Biochemist: The target is a cation transporter from Bacteroidota, possibly just one domain of it, and the binder is an 83-residue minibinder.

Target sequence: MILQATPSEVSLDEVKSKLLDLSEIMKFHDLHVWSLDGNYNVMSVHVRLKQDYKLSEVSDLKEKIRYRLHEESIEHVTIEIGGKDGGCSYGKSKI

Starting design: MSDMELINMLKEIAKRSQRIIEVAEKMGDREILNQAIPIKETSLMIIKQAIKYAPYGVKIDEFFTNMLFRHALLLERMVKERQ

The predicted pose of the binder on its target:
């Protein structure tokens, strides 16, 4: 088994662009992309939102992020929503 | 597994990942570091969110947690073999 820091099939530039294209997102930090067990590409990221959205809106946003990043060959995204220090609204059925 | 069992598993993943980070830093192994650090951070992120959102019925992804654990064990073996 070969372990790699950033999978060759993942464009970090495209990933970052797709995140910032979402109007709800102000910025992100601590973005990591890596591969589990070969070809299962995963990502973690901290996201700051432009405003204090409702739980349902945050849940919808997380699903939108996951869908868009799946287009970039990312199978799982762990998303931390941060505000002034720990963002307020979460409504996800999975973490 | 229950969420409590998964939280305990994630804590173990974070502890192992921290030890892997320490050894990999001494070895100068950036490939292992670049994978162990996000495994540790992701495990802690999941624990934090699981505790915060348990009252809302949010559940931990058991499949992903198992994959994180398998990856941490693989990195641990690689560090031992490369020492």
């Amino acid at each position: 088994m070969i372990l790699q820091a950033t999978p060759s099939e993942v464009s970090l530039d495209e990933v970052k662009s797709k995140l910032l294209d979402l109007s709800e997102i102000m910025k992100f930090h601590d973005l990591h992309v890596w591969s589990l067990d070969g070809n299962y590409n995963v990502m973690s990221v901290h996201v700051r939102l432009k405003q204090d959205y409702k739980l349902s809106e945050v849940s919808d946003l997380k699903e939108k992020i996951r869908y868009r990043l799946h287009e970039e060959s990312i199978e799982h995204v762990t998303i931390e929503i941060g505000g002034k220090d720990g963002g307020c609204s979460y409504g996800k059925s999975k973490i | 597994m229950s969420d409590m069992e998964l939280i305990n598993m994630l804590k173990e993943i974070a502890k192992r990942s921290q030890r892997i980070i320490e050894v990999a830093e001494k070895m100068g192994d950036r490939e292992i570091l670049n994978q162990a650090i996000p495994i540790k951070e992701t495990s802690l992120m999941i624990i934090k969110q699981a505790i915060k959102y348990a009252p809302y019925g949010v559940k931990i992804d058991e499949f992903f947690t198992n994959m994180l654990f398998r990856h941490a064990l693989l990195l641990e073996r690689m560090v031992k073999e490369r020492q």

Nobody has made or tested any of these binders; the structures and the binding effects alike are computed predictions. The starting design is the first incumbent. Is binding impaired by Val58→Leu + Phe64→Leu?

Structural biologist: Yes, badly impaired, according to the predictions, so the incumbent stays. Its Phe64, on the binder's third helix, packs against the target's Leu36, Tyr40, Val42 and His76, while Val58, in a loop, has no steady contact. With both changes the model finds no docking arrangement it trusts, so there are no new contacts to read. Leucine is greasy but lacks the aromatic ring, which may matter at 64, though the pair doesn't separate the two effects.

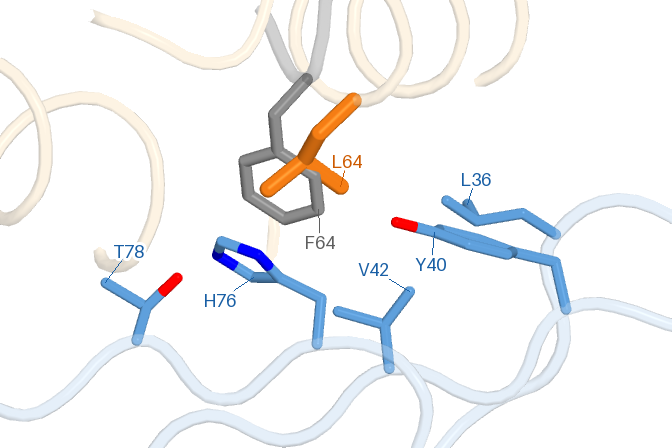
Close-up of Phe64→Leu, with the old side chain in gray, the new one in orange and the target's Leu36, Tyr40, Val42, His76 and Thr78 in blue. Throughout, dashed lines are the polar contacts of just the one model drawn; only those that persist from model to model count as bonds in the text.

Biochemist: Here's a statement: Arg19→Lys + Glu41→Asp would impair recognition of the target. True?

Structural biologist: Not true; recognition is predicted to stay about level, and the incumbent is kept. Arg19, on the first helix, touches nothing steadily, and neither does its lysine replacement. Glu41, on the second helix, hydrogen-bonds to the target's His32, and the aspartate loses that contact. Aspartate has the same charge on a shorter side chain, which may be why it falls short. The lost bond seems to cost little here.

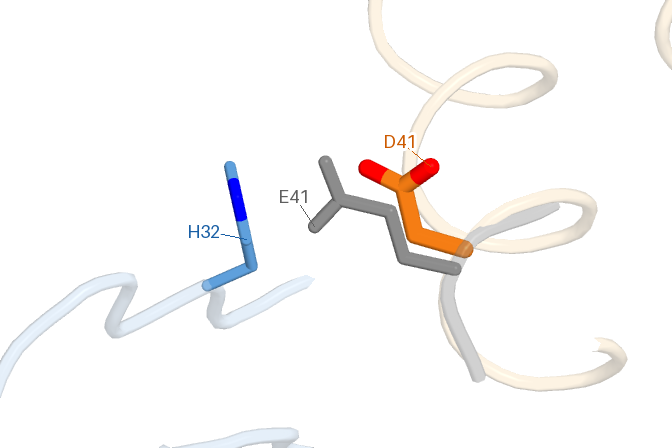
Close-up of Glu41→Asp beside the target's His32.

Biochemist: I wonder if you could help me understand the effect of Pro38→Ile + Ala50→Lys on how well the binder recognises the target.

Structural biologist: Recognition suffers in the predictions, and the incumbent remains. Both positions are on helix 2. Ile38 still packs on the target's His32 and Trp34, just as Pro38 does, and Lys50 merely brushes Ile95 where alanine had no steady contact. Nearby, the binder's Ile39 loses its packing on Trp34, and Gln49 gives up a hydrogen bond to the backbone of Ile79 while packing on Glu80 instead. The contacts don't show which change is responsible.

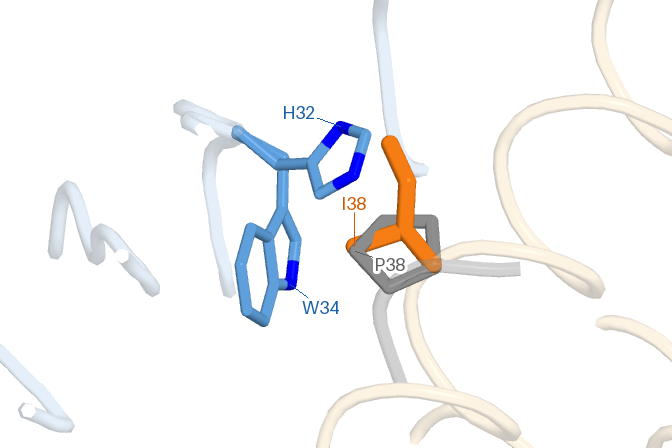
Close-up of Pro38→Ile with the target's His32 and Trp34.

Biochemist: Would Tyr53→Phe + Lys59→Glu + Leu74→Phe hurt how this binder sticks to the target?

Structural biologist: No, likely no real effect, by the model's estimate; the incumbent stands. Tyr53, late in helix 2, only grazes the target's Tyr90, whereas Phe53 packs on Leu55. In the loop, residue 59 goes from no steady contact to backbone-to-backbone hydrogen bonds with Ser93 and Ile95. On helix 3, Leu74 packs on Met1, but Phe74 reaches nothing steady. The whole pose shifts, and Ile39 loses Trp34, so gains and losses may roughly cancel.

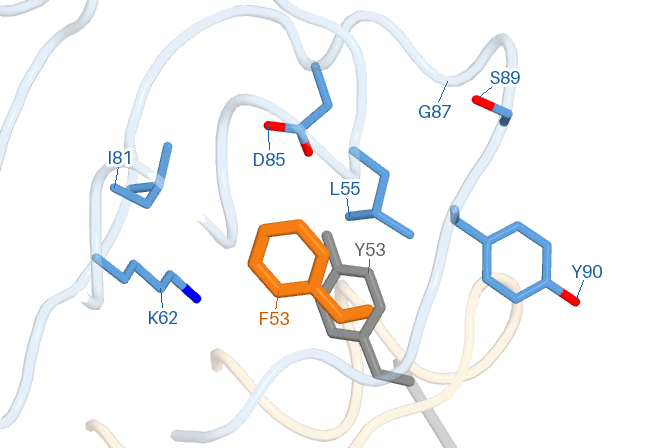
Close-up of Tyr53→Phe with the target's Leu55, Lys62, Ile81, Asp85, Gly87, Ser89 and Tyr90.

Biochemist: Hey, Met67→Asn + Leu75→Ile: good idea or bad idea for binding?

Structural biologist: Bad idea; binding is predicted to drop, and the incumbent holds. Both residues are on helix 3. Met67 packs on the target's Leu36 and Tyr40, while Asn67 only skims Leu36. Ile75 lightly meets Leu3, where leucine had no steady contact. Asparagine puts a polar group beside greasy Leu36, a plausible cost, but Leu75→Ile came along with it and can't be ruled out.

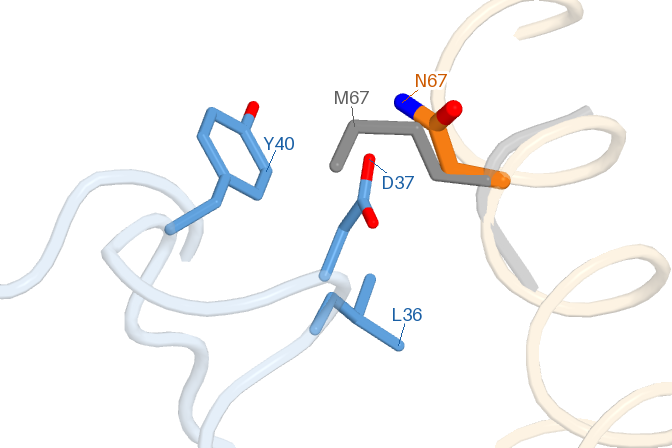
Close-up of Met67→Asn with the target's Leu36, Asp37 and Tyr40.

Biochemist: Does Glu41→Tyr + Val58→Leu make the binder–target association less stable?

Structural biologist: Yes, the association is predicted to become less stable, and the incumbent stays. Tyr41 gives up glutamate's hydrogen bond to the target's His32 and gets only faint contact with Asp30, Ser44 and His46. Residue 58 has no steady contact either way. Pro38 also loses its packing on His32. Tyrosine's bulk may sit awkwardly at 41, though the leucine at 58 could share the blame.

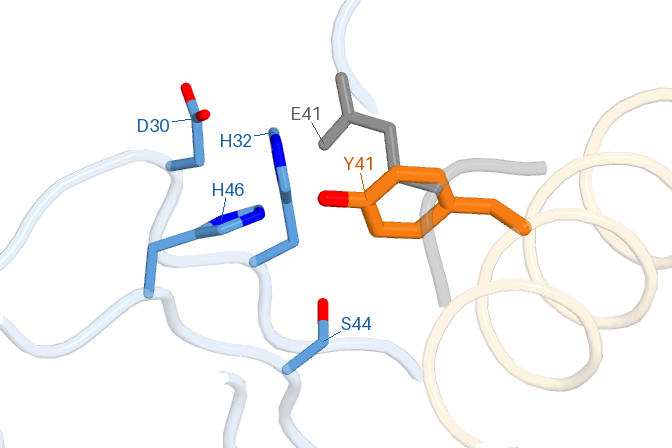
Close-up of Glu41→Tyr with the target's Asp30, His32, Ser44 and His46.

Biochemist: Is binding impaired by Asp61→Asn + Met78→Trp?

Structural biologist: Yes, severely, in the predictions; the incumbent is unchanged. Asp61, in the loop before helix 3, lightly touches the target's His76, and Met78, near the binder's end, packs on Leu3. The variant gives no docked structure worth trusting, so the fate of either contact is unknown. Asparagine removes a negative charge and tryptophan adds a lot of bulk; either might be at fault.

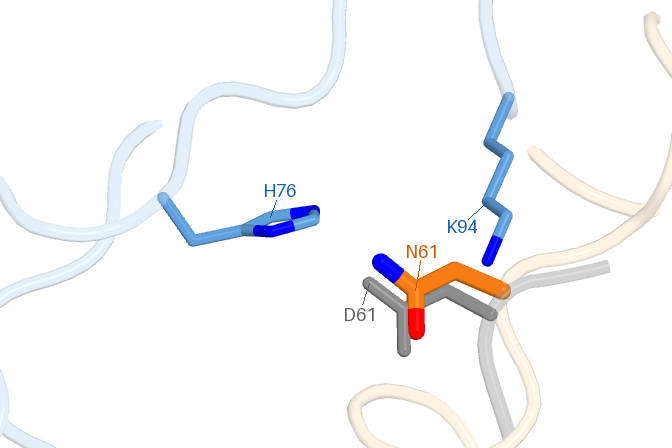
Close-up of Asp61→Asn with the target's His76 and Lys94.

Biochemist: Statement: Glu41→Ala + Lys52→Gln + Asn66→Gln would impair recognition of the target. True?

Structural biologist: Not true; recognition is predicted to improve, and this variant becomes the incumbent, all three changes included. At the changed positions, contact actually thins: Ala41 only grazes the target's His32, Gln52 on helix 2 loses lysine's packing on Tyr90, and residue 66 on helix 3 touches nothing steadily before or after. Elsewhere, the binder's Thr42 gains packing on Trp34 and a hydrogen bond to Ser44. That may help, but the contacts don't say which change earns the improvement.

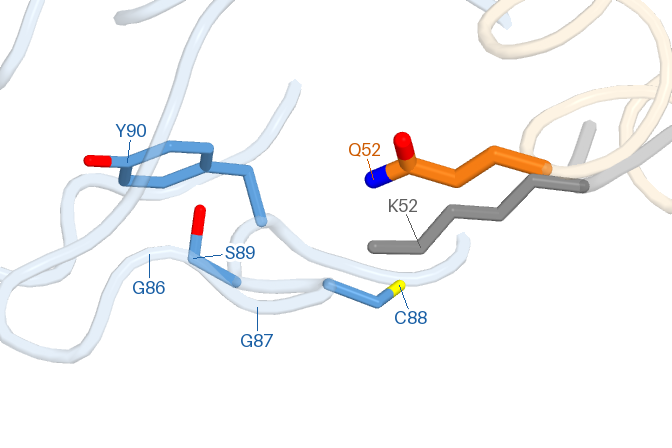
Close-up of Lys52→Gln with the target's Gly86, Gly87, Cys88, Ser89 and Tyr90.

Biochemist: I'd like to understand what Tyr56→Phe + Gly57→Glu does to how well the binder recognises the target.

Structural biologist: Recognition looks essentially the same in the model, so the incumbent carries on. Both positions are in the loop after helix 2. Tyr56 faintly touches the target's Lys92 and Phe56 doesn't; Glu57 picks up a similarly faint touch on Lys92, where glycine had nothing steady. Glutamate's charge is opposite to lysine's, but so slight a contact would be expected to add little.

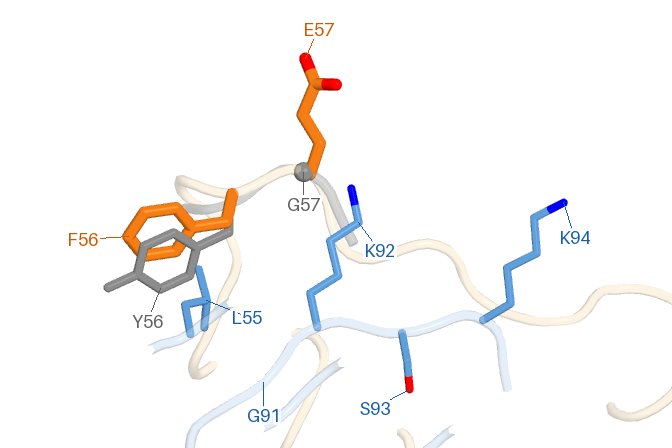
Close-up of Tyr56→Phe and Gly57→Glu with the target's Leu55, Gly91, Lys92, Ser93 and Lys94.

Biochemist: Would Ile39→Thr + Lys48→Arg hurt how this binder sticks to the target?

Structural biologist: No, it should help, and by a large margin, in the predictions. Both changes carry forward in a new incumbent. On helix 2, Ile39 packs on the target's Trp34, while Thr39 barely reaches it. Arg48 keeps lysine's salt bridge with Glu80. Met45 also regains packing on His46, though Thr42 loses its hydrogen bond to Ser44. Arginine's positive charge suits Glu80, but lysine had that too, so the size of the gain isn't explained by the contacts.

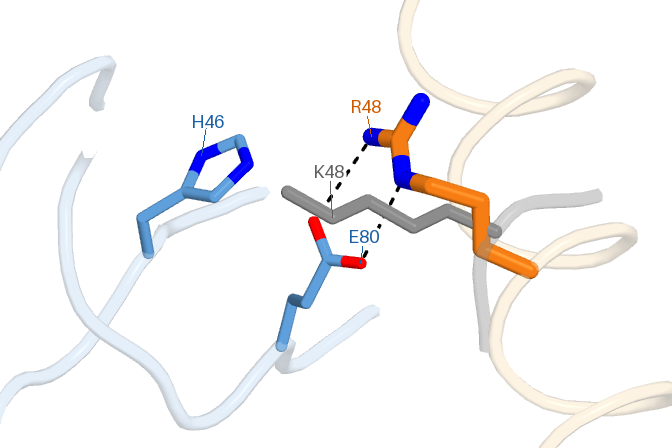
Close-up of Lys48→Arg with the target's His46 and Glu80.

Biochemist: Phe64→His + Arg70→Ile: good idea or bad idea for binding?

Structural biologist: Bad idea; predicted binding drops, and the incumbent stays. On helix 3, His64 keeps phenylalanine's packing on the target's Val42 and His76 but loses Leu36. Arg70's light touch on Asp37 disappears with isoleucine. The pose shifts, and new contacts from Thr42 to Ser44 and from Asp61 to His76 don't rescue it. Histidine is more polar than phenylalanine, so it may suit this greasy patch less well, though Arg70→Ile may contribute.

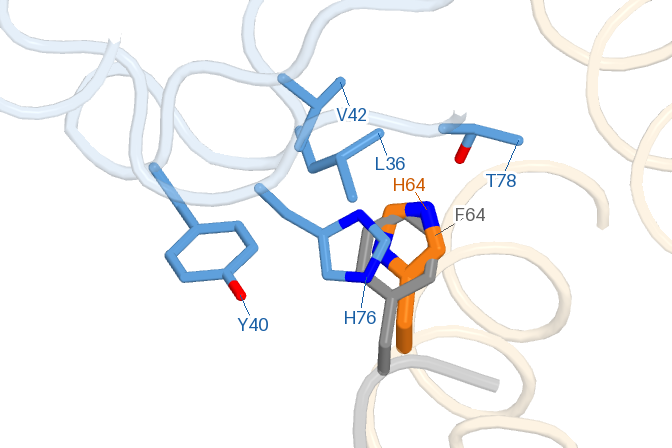
Close-up of Phe64→His with the target's Leu36, Tyr40, Val42, His76 and Thr78.

Biochemist: Does Met67→Gly + Arg70→Ala make the binder–target association less stable?

Structural biologist: No, its stability is predicted to be about the same, and the incumbent is retained. Met67 packs on the target's Leu36 and Tyr40; Gly67, with no side chain, merely grazes Leu36. Ala70 loses the faint touch on Asp37. Phe64 also lets go of Leu36, while Thr42 gains a hydrogen bond to Ser44 and Asn34 packs on Ala5. Those gains may offset the losses.

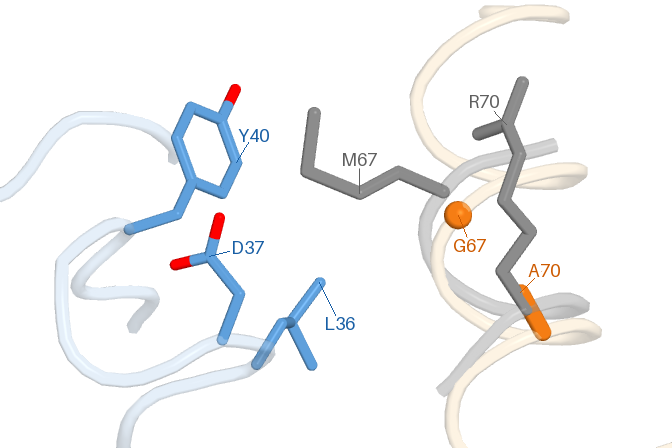
Close-up of Met67→Gly and Arg70→Ala with the target's Leu36, Asp37 and Tyr40.

Biochemist: Is binding impaired by Met45→Phe + Phe64→Ile?

Structural biologist: Yes, heavily, as predicted; the incumbent is untouched. In it, Met45 on helix 2 packs on the target's Ser44, His46, Thr78 and Glu80, and Phe64 on helix 3 covers Leu36, Val42 and His76. The variant yields no dependable pose. A stiff ring replaces a flexible chain at 45 while the ring at 64 is lost, and either could be disruptive. The pair can't tell us which.

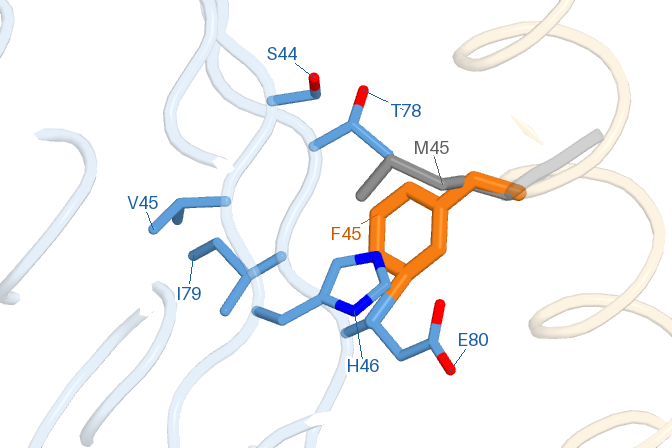
Close-up of Met45→Phe with the target's Ser44, Val45, His46, Thr78, Ile79 and Glu80.

Biochemist: Statement: Leu68→Val + His71→Phe would impair recognition of the target. True?

Structural biologist: Not true; recognition is predicted to hold steady, with no change of incumbent. Both residues are on helix 3 and pack on the target's Leu36. Val68 is shorter and only just reaches it, while Phe71 packs on Leu3, Trp34 and Leu36. The pose shifts, and Gln49 loses its hydrogen bond to the backbone of Ile79. The broader greasy contact at 71 may be balanced by losses like that one.

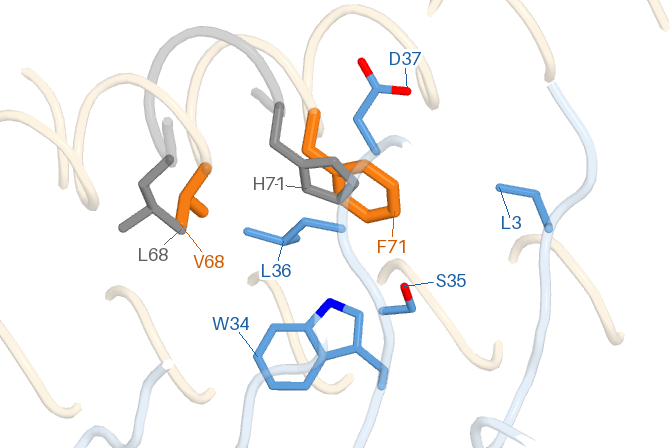
Close-up of His71→Phe and Leu68→Val with the target's Leu3, Trp34, Ser35, Leu36 and Asp37.

Biochemist: Help me understand the effect of Thr39→Lys + Gln52→Met on how well the binder recognises the target.

Structural biologist: Recognition improves in the predictions, and this variant takes over as the incumbent with both changes. Directly, little is gained: Lys39 lightly touches the target's Trp34 and Leu36, and Met52 swaps glutamine's packing on Tyr90 for a faint touch on Ile81. Elsewhere, Gln35 now hydrogen-bonds to the backbone of Ser35, Ala41 packs on His32, and Thr42 hydrogen-bonds to Ser44. Met45 loses His46 and Thr78. The new polar contacts may help, but neither change can be credited alone.

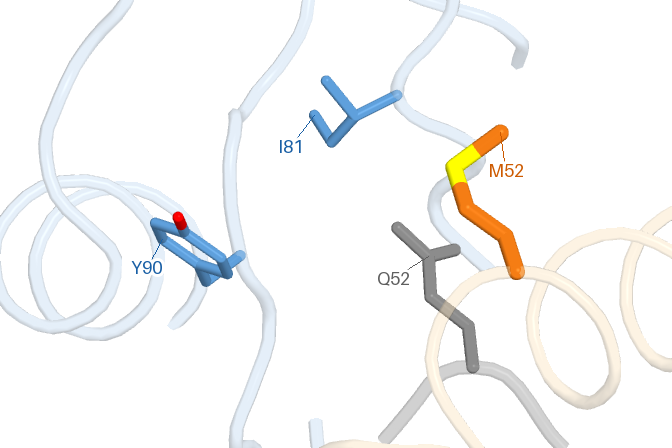
Close-up of Gln52→Met with the target's Ile81 and Tyr90.

Biochemist: Would Ile46→Leu + Arg48→Gln + Tyr56→Ala hurt how this binder sticks to the target?

Structural biologist: Yes, it's predicted to hurt a great deal, and the incumbent stays. On helix 2, Ile46 packs on the target's Thr78 and Arg48 forms the salt bridge with Glu80; in the loop, Tyr56 packs on Tyr90. The variant has no credible pose. Glutamine is neutral, so it can't replace that salt bridge, and alanine removes an aromatic ring. Either loss could matter, but three changes at once leave the cause open.

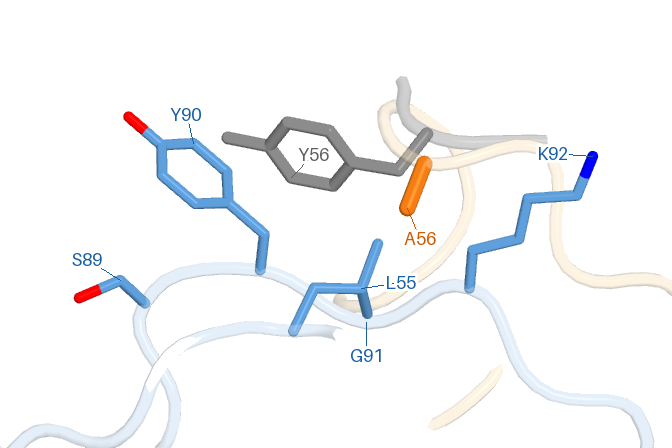
Close-up of Tyr56→Ala, the variant laid onto the earlier design's pose, with the target's Leu55, Ser89, Tyr90, Gly91 and Lys92.

Biochemist: Met45→Leu + Tyr53→Ile: a good idea for binding, or a bad one?

Structural biologist: Bad; predicted binding falls sharply, and the incumbent holds. Met45 packs on the target's Asp30, Ser44, Val45 and Glu80, while Leu45 packs only on Thr78 and Glu80. Tyr53 packs on Cys88, and Ile53 on Tyr90 instead. Three contacts disappear as well: Gln35 to Ser35, Ala41 to His32 and Thr42 to Ser44. Leucine is less flexible than methionine and may adapt less well here, though the loss of tyrosine could contribute.

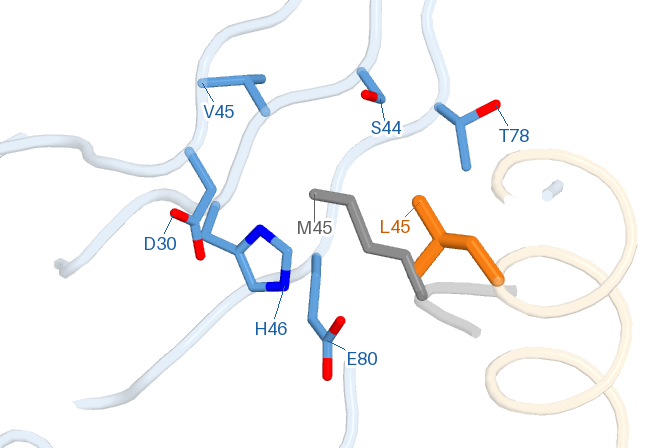
Close-up of Met45→Leu with the target's Asp30, Ser44, Val45, His46, Thr78 and Glu80.

Biochemist: Does Asn34→Met + Met45→Arg make the binder–target association less stable?

Structural biologist: Yes, much less stable, by prediction, so the incumbent remains. Asn34, at the start of helix 2, only brushes the target's Gln4, Ala5 and Trp34, whereas Met45 is well packed. No trustworthy pose comes out. Arginine brings bulk and charge to a packed position, which may be the trouble, even with acidic Asp30 and Glu80 close by. Asn34→Met can't be excluded.

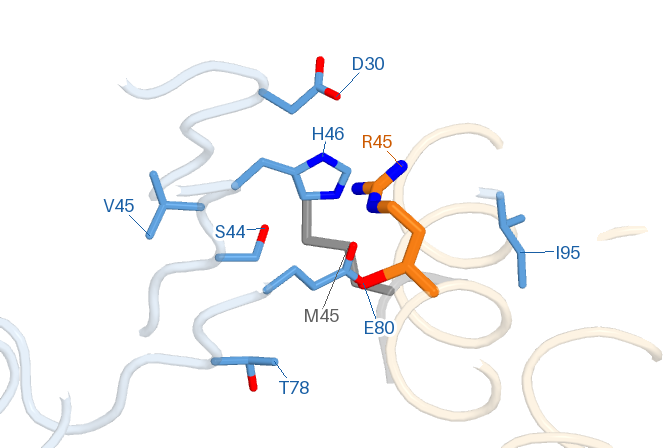
Close-up of Met45→Arg with the target's Asp30, Ser44, Val45, His46, Thr78, Glu80 and Ile95.

Biochemist: Is binding impaired by Ile37→Leu + His71→Tyr?

Structural biologist: No, it's preserved, as far as the model can tell, and the incumbent stays in place. Ile37, on helix 2, barely meets the target's His32, and Leu37 has no steady contact. On helix 3, Tyr71 keeps histidine's packing on Leu36 and adds Asp37. Both 71 side chains are aromatic, which may be why the swap is tolerated.

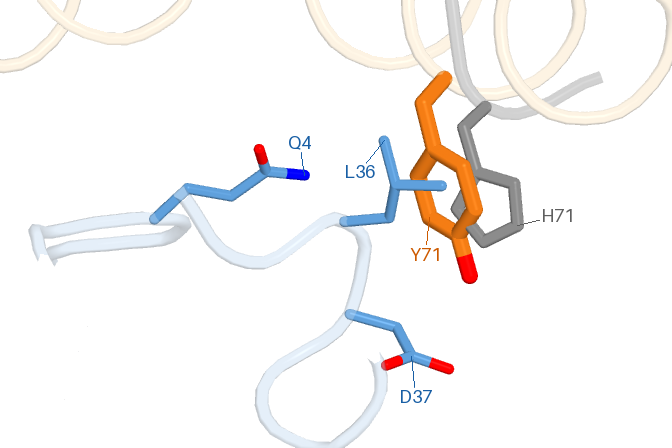
Close-up of His71→Tyr with the target's Gln4, Leu36 and Asp37.

Biochemist: So which design finishes on top, and how does it differ from the start?

Structural biologist: The variant that brought in Lys39 and Met52 is the overall best, predicted to bind far better than the starting design. Relative to that start it carries Ile39→Lys, Glu41→Ala, Lys48→Arg, Lys52→Met and Asn66→Gln.

Final design: MSDMELINMLKEIAKRSQRIIEVAEKMGDREILNQAIPKKATSLMIIRQAIMYAPYGVKIDEFFTQMLFRHALLLERMVKERQ

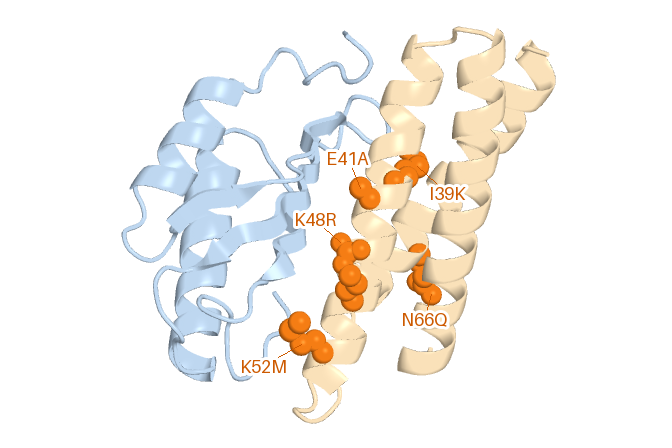
The whole final complex, with the target in pale blue, the binder in pale orange and the side chains that differ from the start as orange spheres.

Biochemist: What, then, does this target want from a binder?

Structural biologist: The predictions favor a second helix that carries most of the interface, with the following loop and third helix completing it. Met45 looks central: phenylalanine, leucine and arginine there all appear in variants predicted to be far worse, though always with a partner change. Phe64 is similar. Leucine, isoleucine and histidine all accompany losses, so keep a greasy aromatic ring facing the target's Leu36, Val42 and His76.

At 48, favor a positive charge for Glu80; neutral glutamine appears only in a failing triple change. At 41, small alanine sits in the best design and aspartate is tolerated, while bulky tyrosine accompanies a loss. Keep the polar residues Gln35, Thr42 and Gln49, which hydrogen-bond to the target's strands, though none of them was varied.

Aromatic residues look sensible at 53 and 56: phenylalanine is tolerated at both, whereas Ile53 and Ala56 occur in much weaker variants. Position 71 accepts histidine, phenylalanine or tyrosine against Leu36. Position 67 is less clear, since glycine is tolerated but polar asparagine accompanies a loss. Be cautious with Pro38, Ile46 and Asp61 too, because their replacements appear only in weaker variants, never alone.

Finally, Lys39 and Met52 belong to the best design despite touching the target only lightly, so their benefit remains unexplained.